# Reading a nanobody's interface with a RelE/ParE toxin

The surface covered by this nanobody combines an exposed strand with neighbouring helices, where hydrophobic side chains lie among arginines and lysines. It belongs to a type II toxin-antitoxin system RelE/ParE family toxin from unclassified Candidatus Bathyarchaeota.

Target: MNRKYRIEFTPRFRRRFKALSRDVQVRILRKVKLLQDDPYLGKPLRGEWRGIYSLRIGNFRVLYQLKDDCVFLLTVAHRKRIYQRQS

Starting nanobody: QVQLVESGGGLVQAGGSLRLSCAASGRTISTYTVGWFRRAPGKEREFVATIGGRGGSTFYTDSVKGRFTISRDHAKNTVSLQMNSLRPEDTAVYYCAASLFNYLLTEEEYFDYWGQGTRVTVSA

Predicted starting complex, target first:
């Protein structure tokens, strides 16, 4: 039996998602919906980001985390900005 | 899995009211976005109202604003649609649907579980 994952918009993700154009929002929603069936579609991150995945939507990245039956969408940003605050 | 069962449909005179209920079993749907859709005779199914997970933000299609109210009862694991000032054009089969997203959505493609529908007939 295939497991279905819930998709949780965290407050940060929701805020940043609302700021995107409608076209980008639709593309993100369609790609994120695929995580319900395969939560490992994103690239696993390493180091201090261990346990977080990065899903590519064009020039944007969605960072997410898996816990139990849920995909927690942590943030979304343009690829140039998604990792700027690390160090 | 989630099973959804609608109830409360029937025949009512124009200007009357009905309250539809959507009972969920299998899992709590408190964090799920829940929506009502309807299919009138000869038409495609259309969005009516939605309530987001947790805090319950709501959104309505224009033709029902001010007349319909969607609400959630976490304890009973149900979502209701209060329909007031009904018109003949509200005649349809009404479907309850739940999304695995907690974000407020209006498009059918994002709803993962569907009830069988309840018929509402509004006579002139």

All structures and outcomes here come from computation, and none has been checked by experiment. Numbering is sequential along each chain rather than by an antibody scheme. Every substitution is in the binder, in one of its loops (CDR1, CDR2 or CDR3), and is made on the baseline, the best design so far.

## 1. Asn102 to Ser, Glu109 to Asp

In CDR3, Asn102 hydrogen-bonds to target strand residues Ile7, Glu8 and Phe9, while Glu109 forms a salt bridge with target Arg30. Does shortening both strengthen the binder's hold?

Prediction: No, binding gets far weaker. No reliable pose emerges. Shorter side chains may fail to reach their partners, but neither substitution can be singled out.

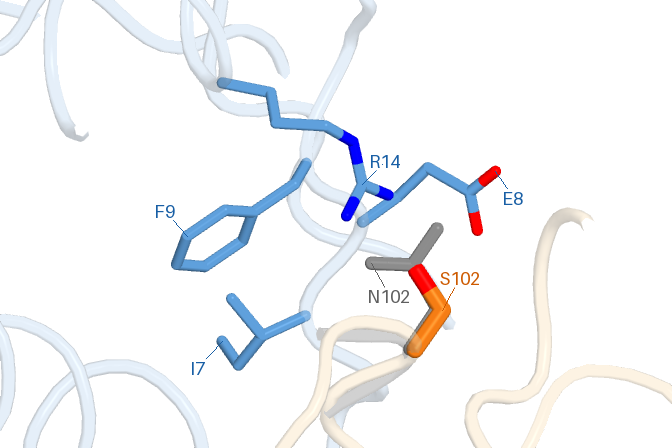
Asn102 to Ser on the baseline's pose, with the old side chain gray, the new one orange, and target Ile7, Glu8, Phe9 and Arg14 blue. Throughout, dashed lines are the polar contacts of just the one model drawn; some don't hold up in repeat predictions, and the text doesn't count them.

## 2. Phe101 to Ile, Tyr110 to Phe

CDR3's Phe101 lies against target Ile7, Phe9, Leu29, Val32 and Lys33, and Tyr110 against Leu29 and Lys33. Is this variant better, worse or the same?

Prediction: Far better, and it becomes the baseline. Ile101 touches just target Ile7 and Phe9, while Phe110 meets Leu29 and Arg30. A smaller residue and a ring without its hydroxyl may together fit the helix more comfortably.

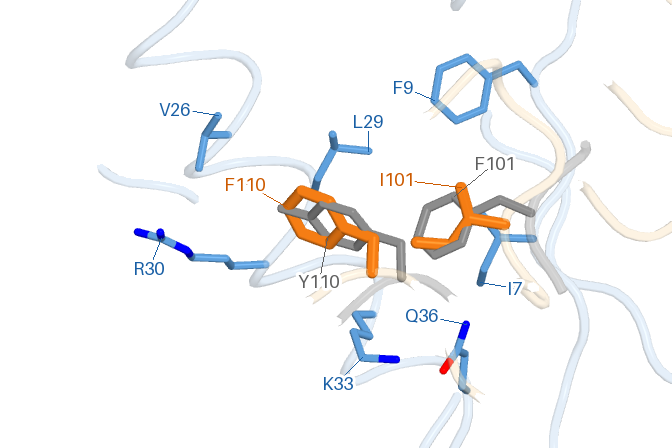
Phe101 to Ile and Tyr110 to Phe, near target Ile7, Phe9, Leu29 and Arg30.

## 3. Leu100 to Ser, Asn102 to His

CDR3's Leu100 rests on target Lys4, Arg6 and Gln36. Both it and Asn102 make backbone hydrogen bonds with target Ile7. Are these substitutions harmful or helpful?

Prediction: Very harmful. Ser100 hydrogen-bonds to target Gln36 and His102 to Glu8, but both backbone bonds disappear. The loop has probably lost its pairing with the strand.

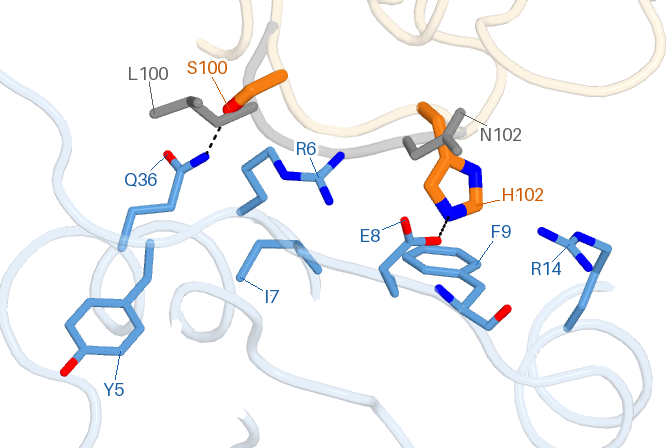
Leu100 to Ser and Asn102 to His, beside target Ile7, Glu8 and Gln36.

## 4. Leu100 to Gly, Asp112 to Asn

Leu100 contacts the target strand through side chain and backbone, and CDR3's Asp112 pairs with target Lys33. True or false: this variant would outperform the baseline.

Prediction: False, the two roughly tie, so the baseline stays. Gly100 keeps the backbone bond to target Ile7, and Asn112 hydrogen-bonds to Gln36. The backbone at 100 may matter more than its side chain, though new contacts elsewhere could be compensating.

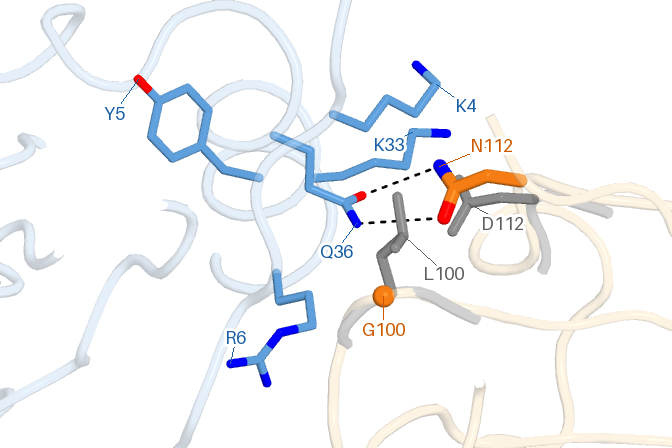
Leu100 to Gly and Asp112 to Asn, with target Lys4, Arg6, Lys33 and Gln36.

## 5. Ser57 to Asn, Leu104 to Glu

Neither Ser57 in CDR2 nor Leu104 in CDR3 touches the target consistently. Does replacing them strengthen the hold?

Prediction: Yes, binding strengthens, and both are carried forward. Glu104 forms a salt bridge with target Arg14, which Asn57 only grazes. That charge pair is the likelier cause, even though binder Arg54 loses its bridge to target Glu8.

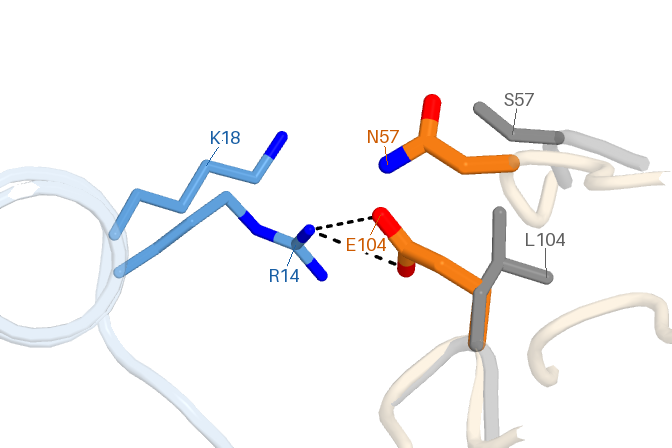
Leu104 to Glu and Ser57 to Asn, near target Arg14 and Lys18.

## 6. Tyr103 to Trp, Glu104 to Tyr

CDR3's Tyr103 nestles against target Phe9, Arg14, Phe17 and Lys18, beside Glu104's bridge to Arg14. Is this variant better, worse or the same?

Prediction: Far worse. Trp103 keeps the same neighbours, but Tyr104 merely brushes target Arg14 and Arg22. Losing the salt bridge probably hurts, and the larger ring at 103 may too.

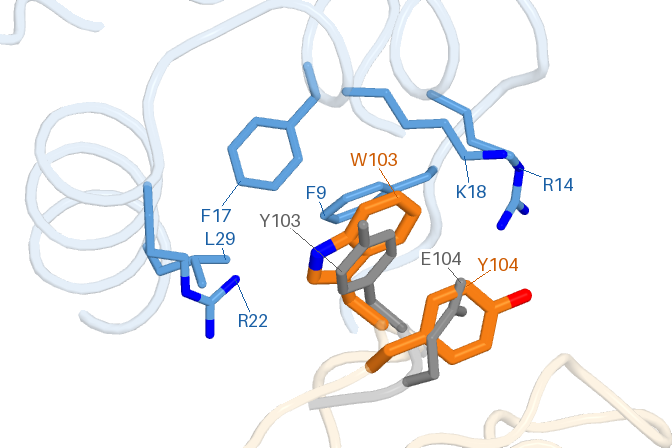
Tyr103 to Trp and Glu104 to Tyr, among target Phe9, Arg14, Phe17 and Arg22.

## 7. Gly53 to Ala, Asp112 to Glu

Gly53 in CDR2 has no lasting target contact, while Asp112 pairs with target Lys33. Is adding a carbon to each harmful or helpful?

Prediction: Helpful, and this becomes the baseline. Glu112 keeps the bridge and also hydrogen-bonds to target Gln36. Ala53 makes no steady contact, but its neighbour Arg54 regains the bridge to target Glu8. Either longer reach or a steadier CDR2 could be responsible.

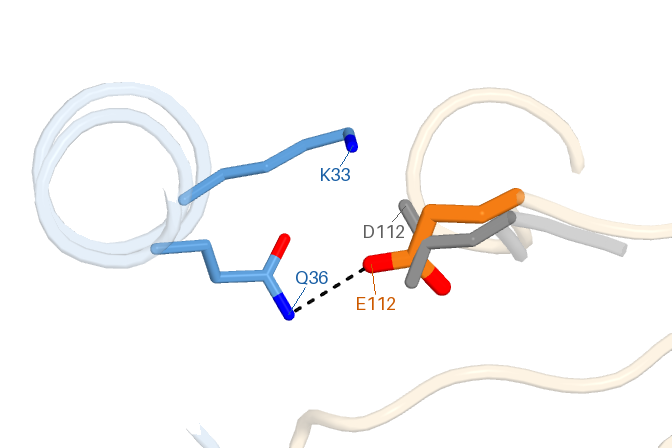
Asp112 to Glu, beside target Lys33 and Gln36.

## 8. Glu107 to Asp, Glu112 to Asp

CDR3's Glu107 pairs with target Arg22, and Glu112 engages Lys33 and Gln36. True or false: the shorter acids would outperform the baseline.

Prediction: False, they come out about level, and the baseline stays. Both salt bridges survive, while the bond to target Gln36 goes. Charge seems to matter more than length here, which cautions against crediting Glu112 alone for variant 7.

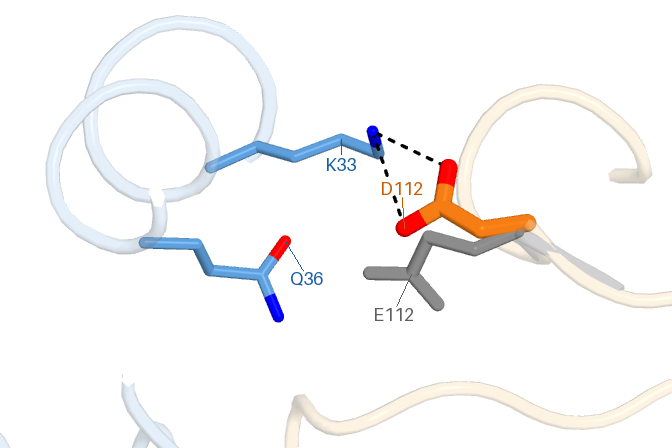
Glu112 to Asp, with target Lys33 and Gln36.

## 9. Phe110 to Thr, Glu112 to Phe

Phe110 covers target Val26, Leu29 and Arg30, and Glu112 meets Lys33 and Gln36 further along. Do these substitutions strengthen the hold?

Prediction: No, binding weakens greatly. The binder cannot be placed with confidence. Giving up an aromatic contact and a salt bridge together plausibly costs too much.

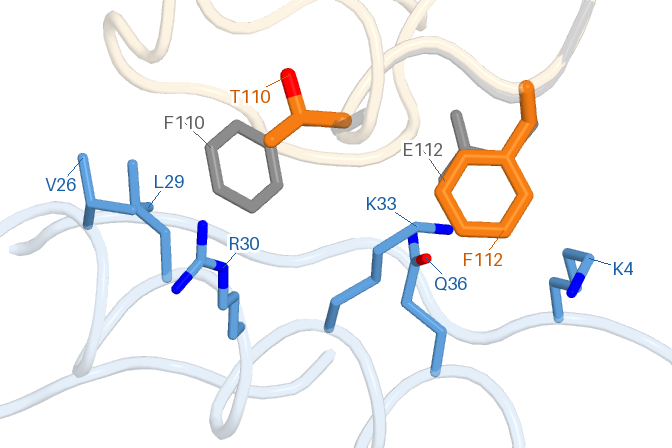
Glu112 to Phe and Phe110 to Thr on the baseline's pose, near target Leu29, Arg30, Lys33 and Gln36.

## 10. Leu105 to Phe, Phe110 to Tyr

CDR3's Leu105 shares target Leu29 with Phe110, which also covers Val26 and Arg30. Is the bulkier variant better, worse or the same?

Prediction: Far worse. Both new residues touch target Leu29, but Tyr110 loses Val26 and Arg30. The hydroxyl may displace the ring, consistent with variant 2, although Phe105 could also crowd the patch.

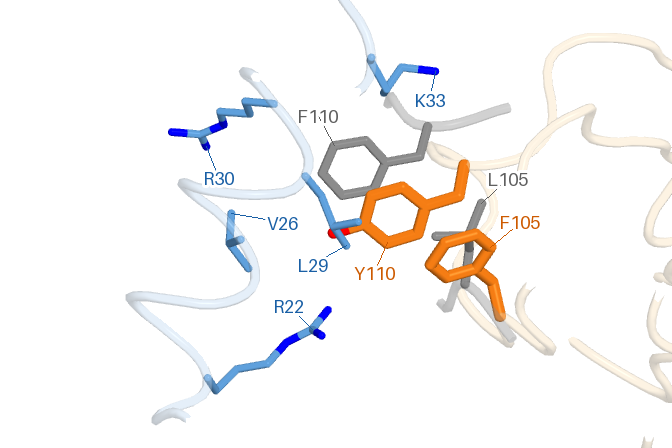
Phe110 to Tyr and Leu105 to Phe, around target Val26, Leu29 and Arg30.

## 11. Asn102 to Met, Tyr103 to His

Asn102 hydrogen-bonds to target Ile7 and Glu8, and Tyr103 sits against Phe9, Arg14 and Phe17. Is replacing them harmful or helpful?

Prediction: Strongly harmful. Met102 keeps the backbone bond and leans on target Arg6 and Glu8, but loses the Glu8 hydrogen bond. His103 bonds to target Arg14 yet loses Phe17. Either loss could explain the drop.

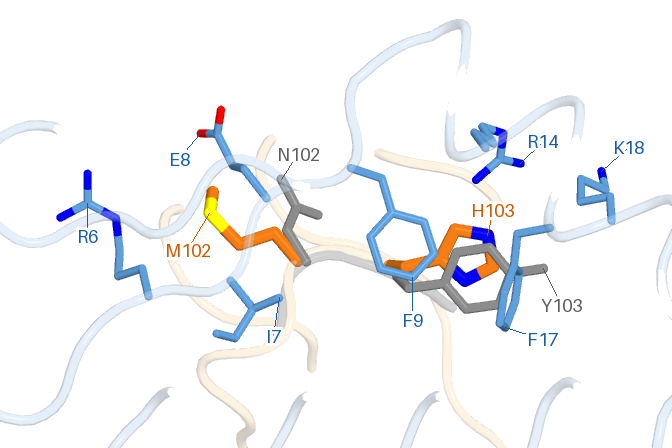
Tyr103 to His and Asn102 to Met, with target Glu8, Phe9, Arg14 and Phe17.

## 12. Asn57 to Arg, Phe110 to Asn

Asn57 skims target Arg14, while Phe110 lies over Val26, Leu29 and Arg30. True or false: this variant would outperform the baseline.

Prediction: False, it falls far short, with no dependable pose. Asparagine probably covers the hydrophobic patch poorly, and Arg57 may be repelled by target Arg14.

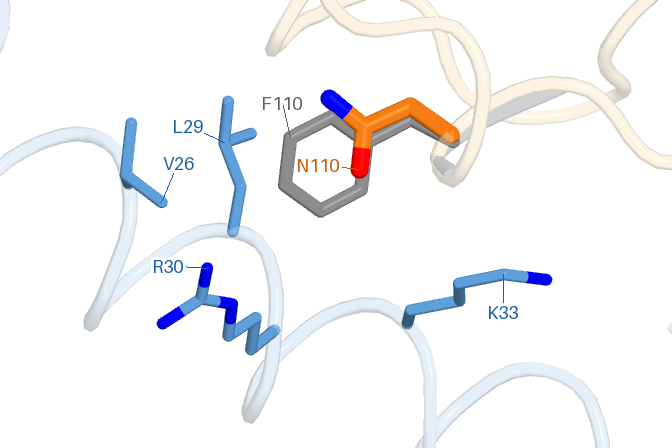
Phe110 to Asn on the baseline's pose, beside target Val26, Leu29, Arg30 and Lys33.

## 13. Glu104 to Gln, Phe110 to Lys

Glu104 pairs with target Arg14, and Phe110 shields the patch around target Leu29. Do these substitutions strengthen the hold?

Prediction: No, binding becomes far weaker. No trustworthy pose is found. Removing an acid and adding a base likely suits this positively charged surface badly, especially with the ring gone.

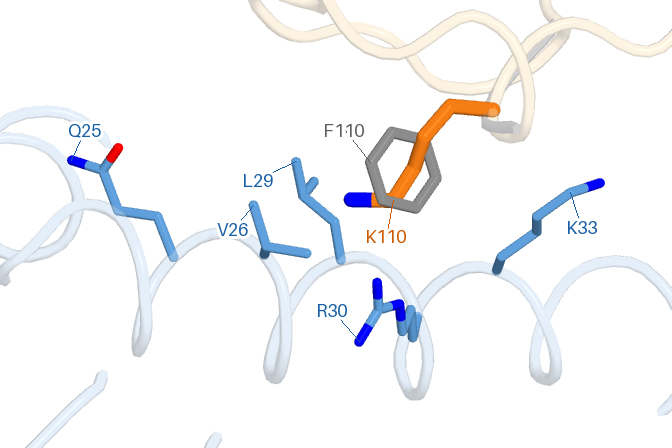
Phe110 to Lys on the baseline's pose, near target Val26, Leu29, Arg30 and Lys33.

## 14. Ile101 to Phe, Leu105 to Gly

Ile101 now touches target Ile7 and Lys33, and Leu105 touches Leu29. Is this variant better, worse or the same?

Prediction: Far worse, and the pose is uncertain. Phe101 is compatible with a bound pose in the starting design, so Gly105 may contribute by removing packing and loosening the loop.

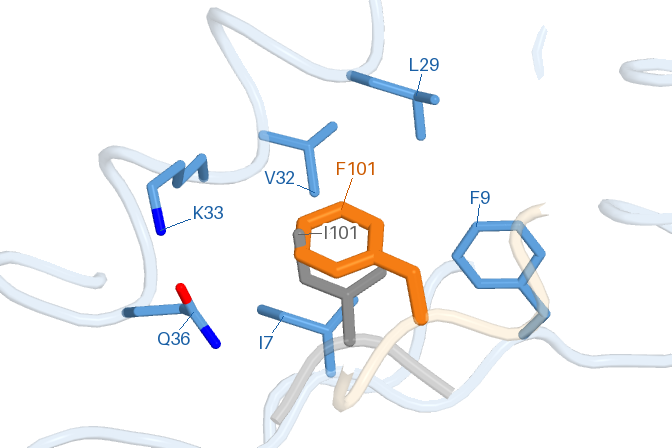
Ile101 to Phe, among target Ile7, Phe9, Leu29 and Lys33.

## 15. Arg54 to Leu, Phe110 to Thr

CDR2's Arg54 pairs with target Glu8 while lying near the like-charged Arg6. Phe110 covers target Val26, Leu29 and Arg30. Are these substitutions harmful or helpful?

Prediction: Harmful. Leu54 has no steady contact, Thr110 retains only target Leu29, and binder Glu112 loses its salt bridge. These losses probably add up. The steeper fall in variant 9, which shares Thr110, suggests that Phe112 carries its own cost.

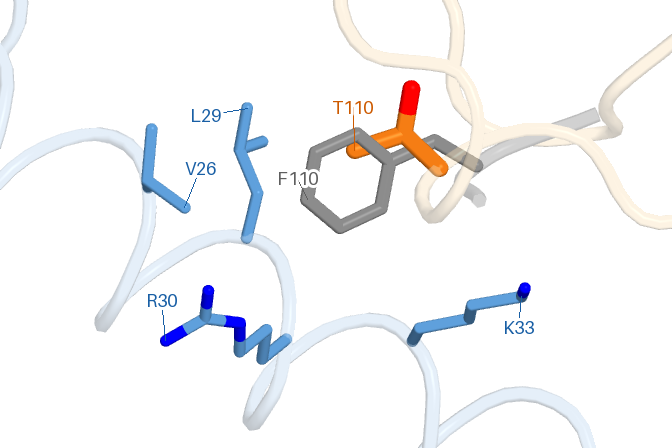
Phe110 to Thr, with target Val26, Leu29, Arg30 and Lys33.

## 16. Thr31 to Gln, Ile101 to Thr

CDR1's Thr31 lightly touches target Arg6, and Ile101 rests against Ile7 and Lys33. True or false: this variant would outperform the baseline.

Prediction: False, it underperforms. Gln31 remains marginal, and Thr101 scarcely reaches target Ile7. Binder Asn102 gains contacts with target Phe9 but loses its backbone bond to Ile7. Hydrophobic packing at 101 may help hold the loop in register.

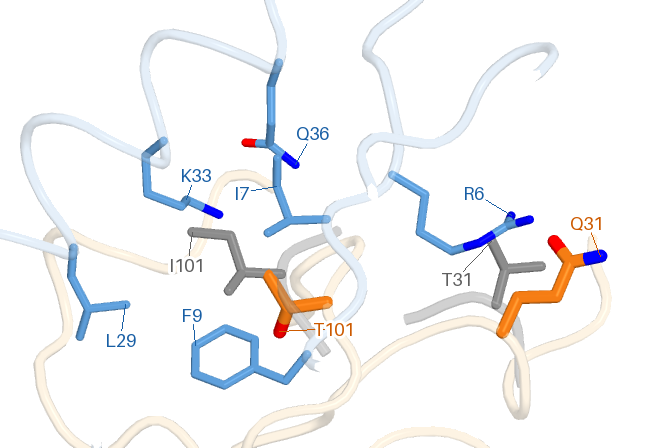
Ile101 to Thr and Thr31 to Gln, near target Arg6, Ile7, Phe9 and Lys33.

## What this target wants

Variant 7 is the best design overall, predicted to bind far better than the start. It carries Gly53 to Ala, Ser57 to Asn, Phe101 to Ile, Leu104 to Glu, Tyr110 to Phe and Asp112 to Glu.

Final nanobody: QVQLVESGGGLVQAGGSLRLSCAASGRTISTYTVGWFRRAPGKEREFVATIGARGGNTFYTDSVKGRFTISRDHAKNTVSLQMNSLRPEDTAVYYCAASLINYELTEEEFFEYWGQGTRVTVSA

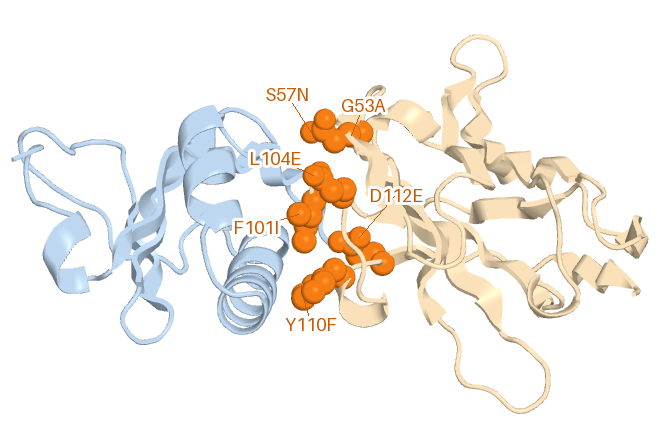
The final complex, with the target pale blue, the binder pale orange, and side chains that differ from the start as orange spheres.

The predictions favor an interface carried by CDR3, whose backbone at 100 and 102 pairs with target Ile7. The side chain at 100 appears dispensable if that pairing survives, while Asn102 adds a hydrogen bond to target Glu8. For packing, they favor Ile101 on the strand, Tyr103 against target Phe9 and Phe17, and Leu105 and Phe110 around target Leu29.

Around this core, they favor acids at binder 104, 107, 109 and 112, facing target Arg14, Arg22, Arg30 and Lys33 respectively, and binder Arg54 opposite target Glu8. Either acid appears to serve at 107 and 112.

Because the substitutions come in pairs, these preferences remain inferences. The predictions argue against disturbing the strand pairing, placing polar residues at 101 or 110, greatly resizing Leu105, or removing the acid at 104.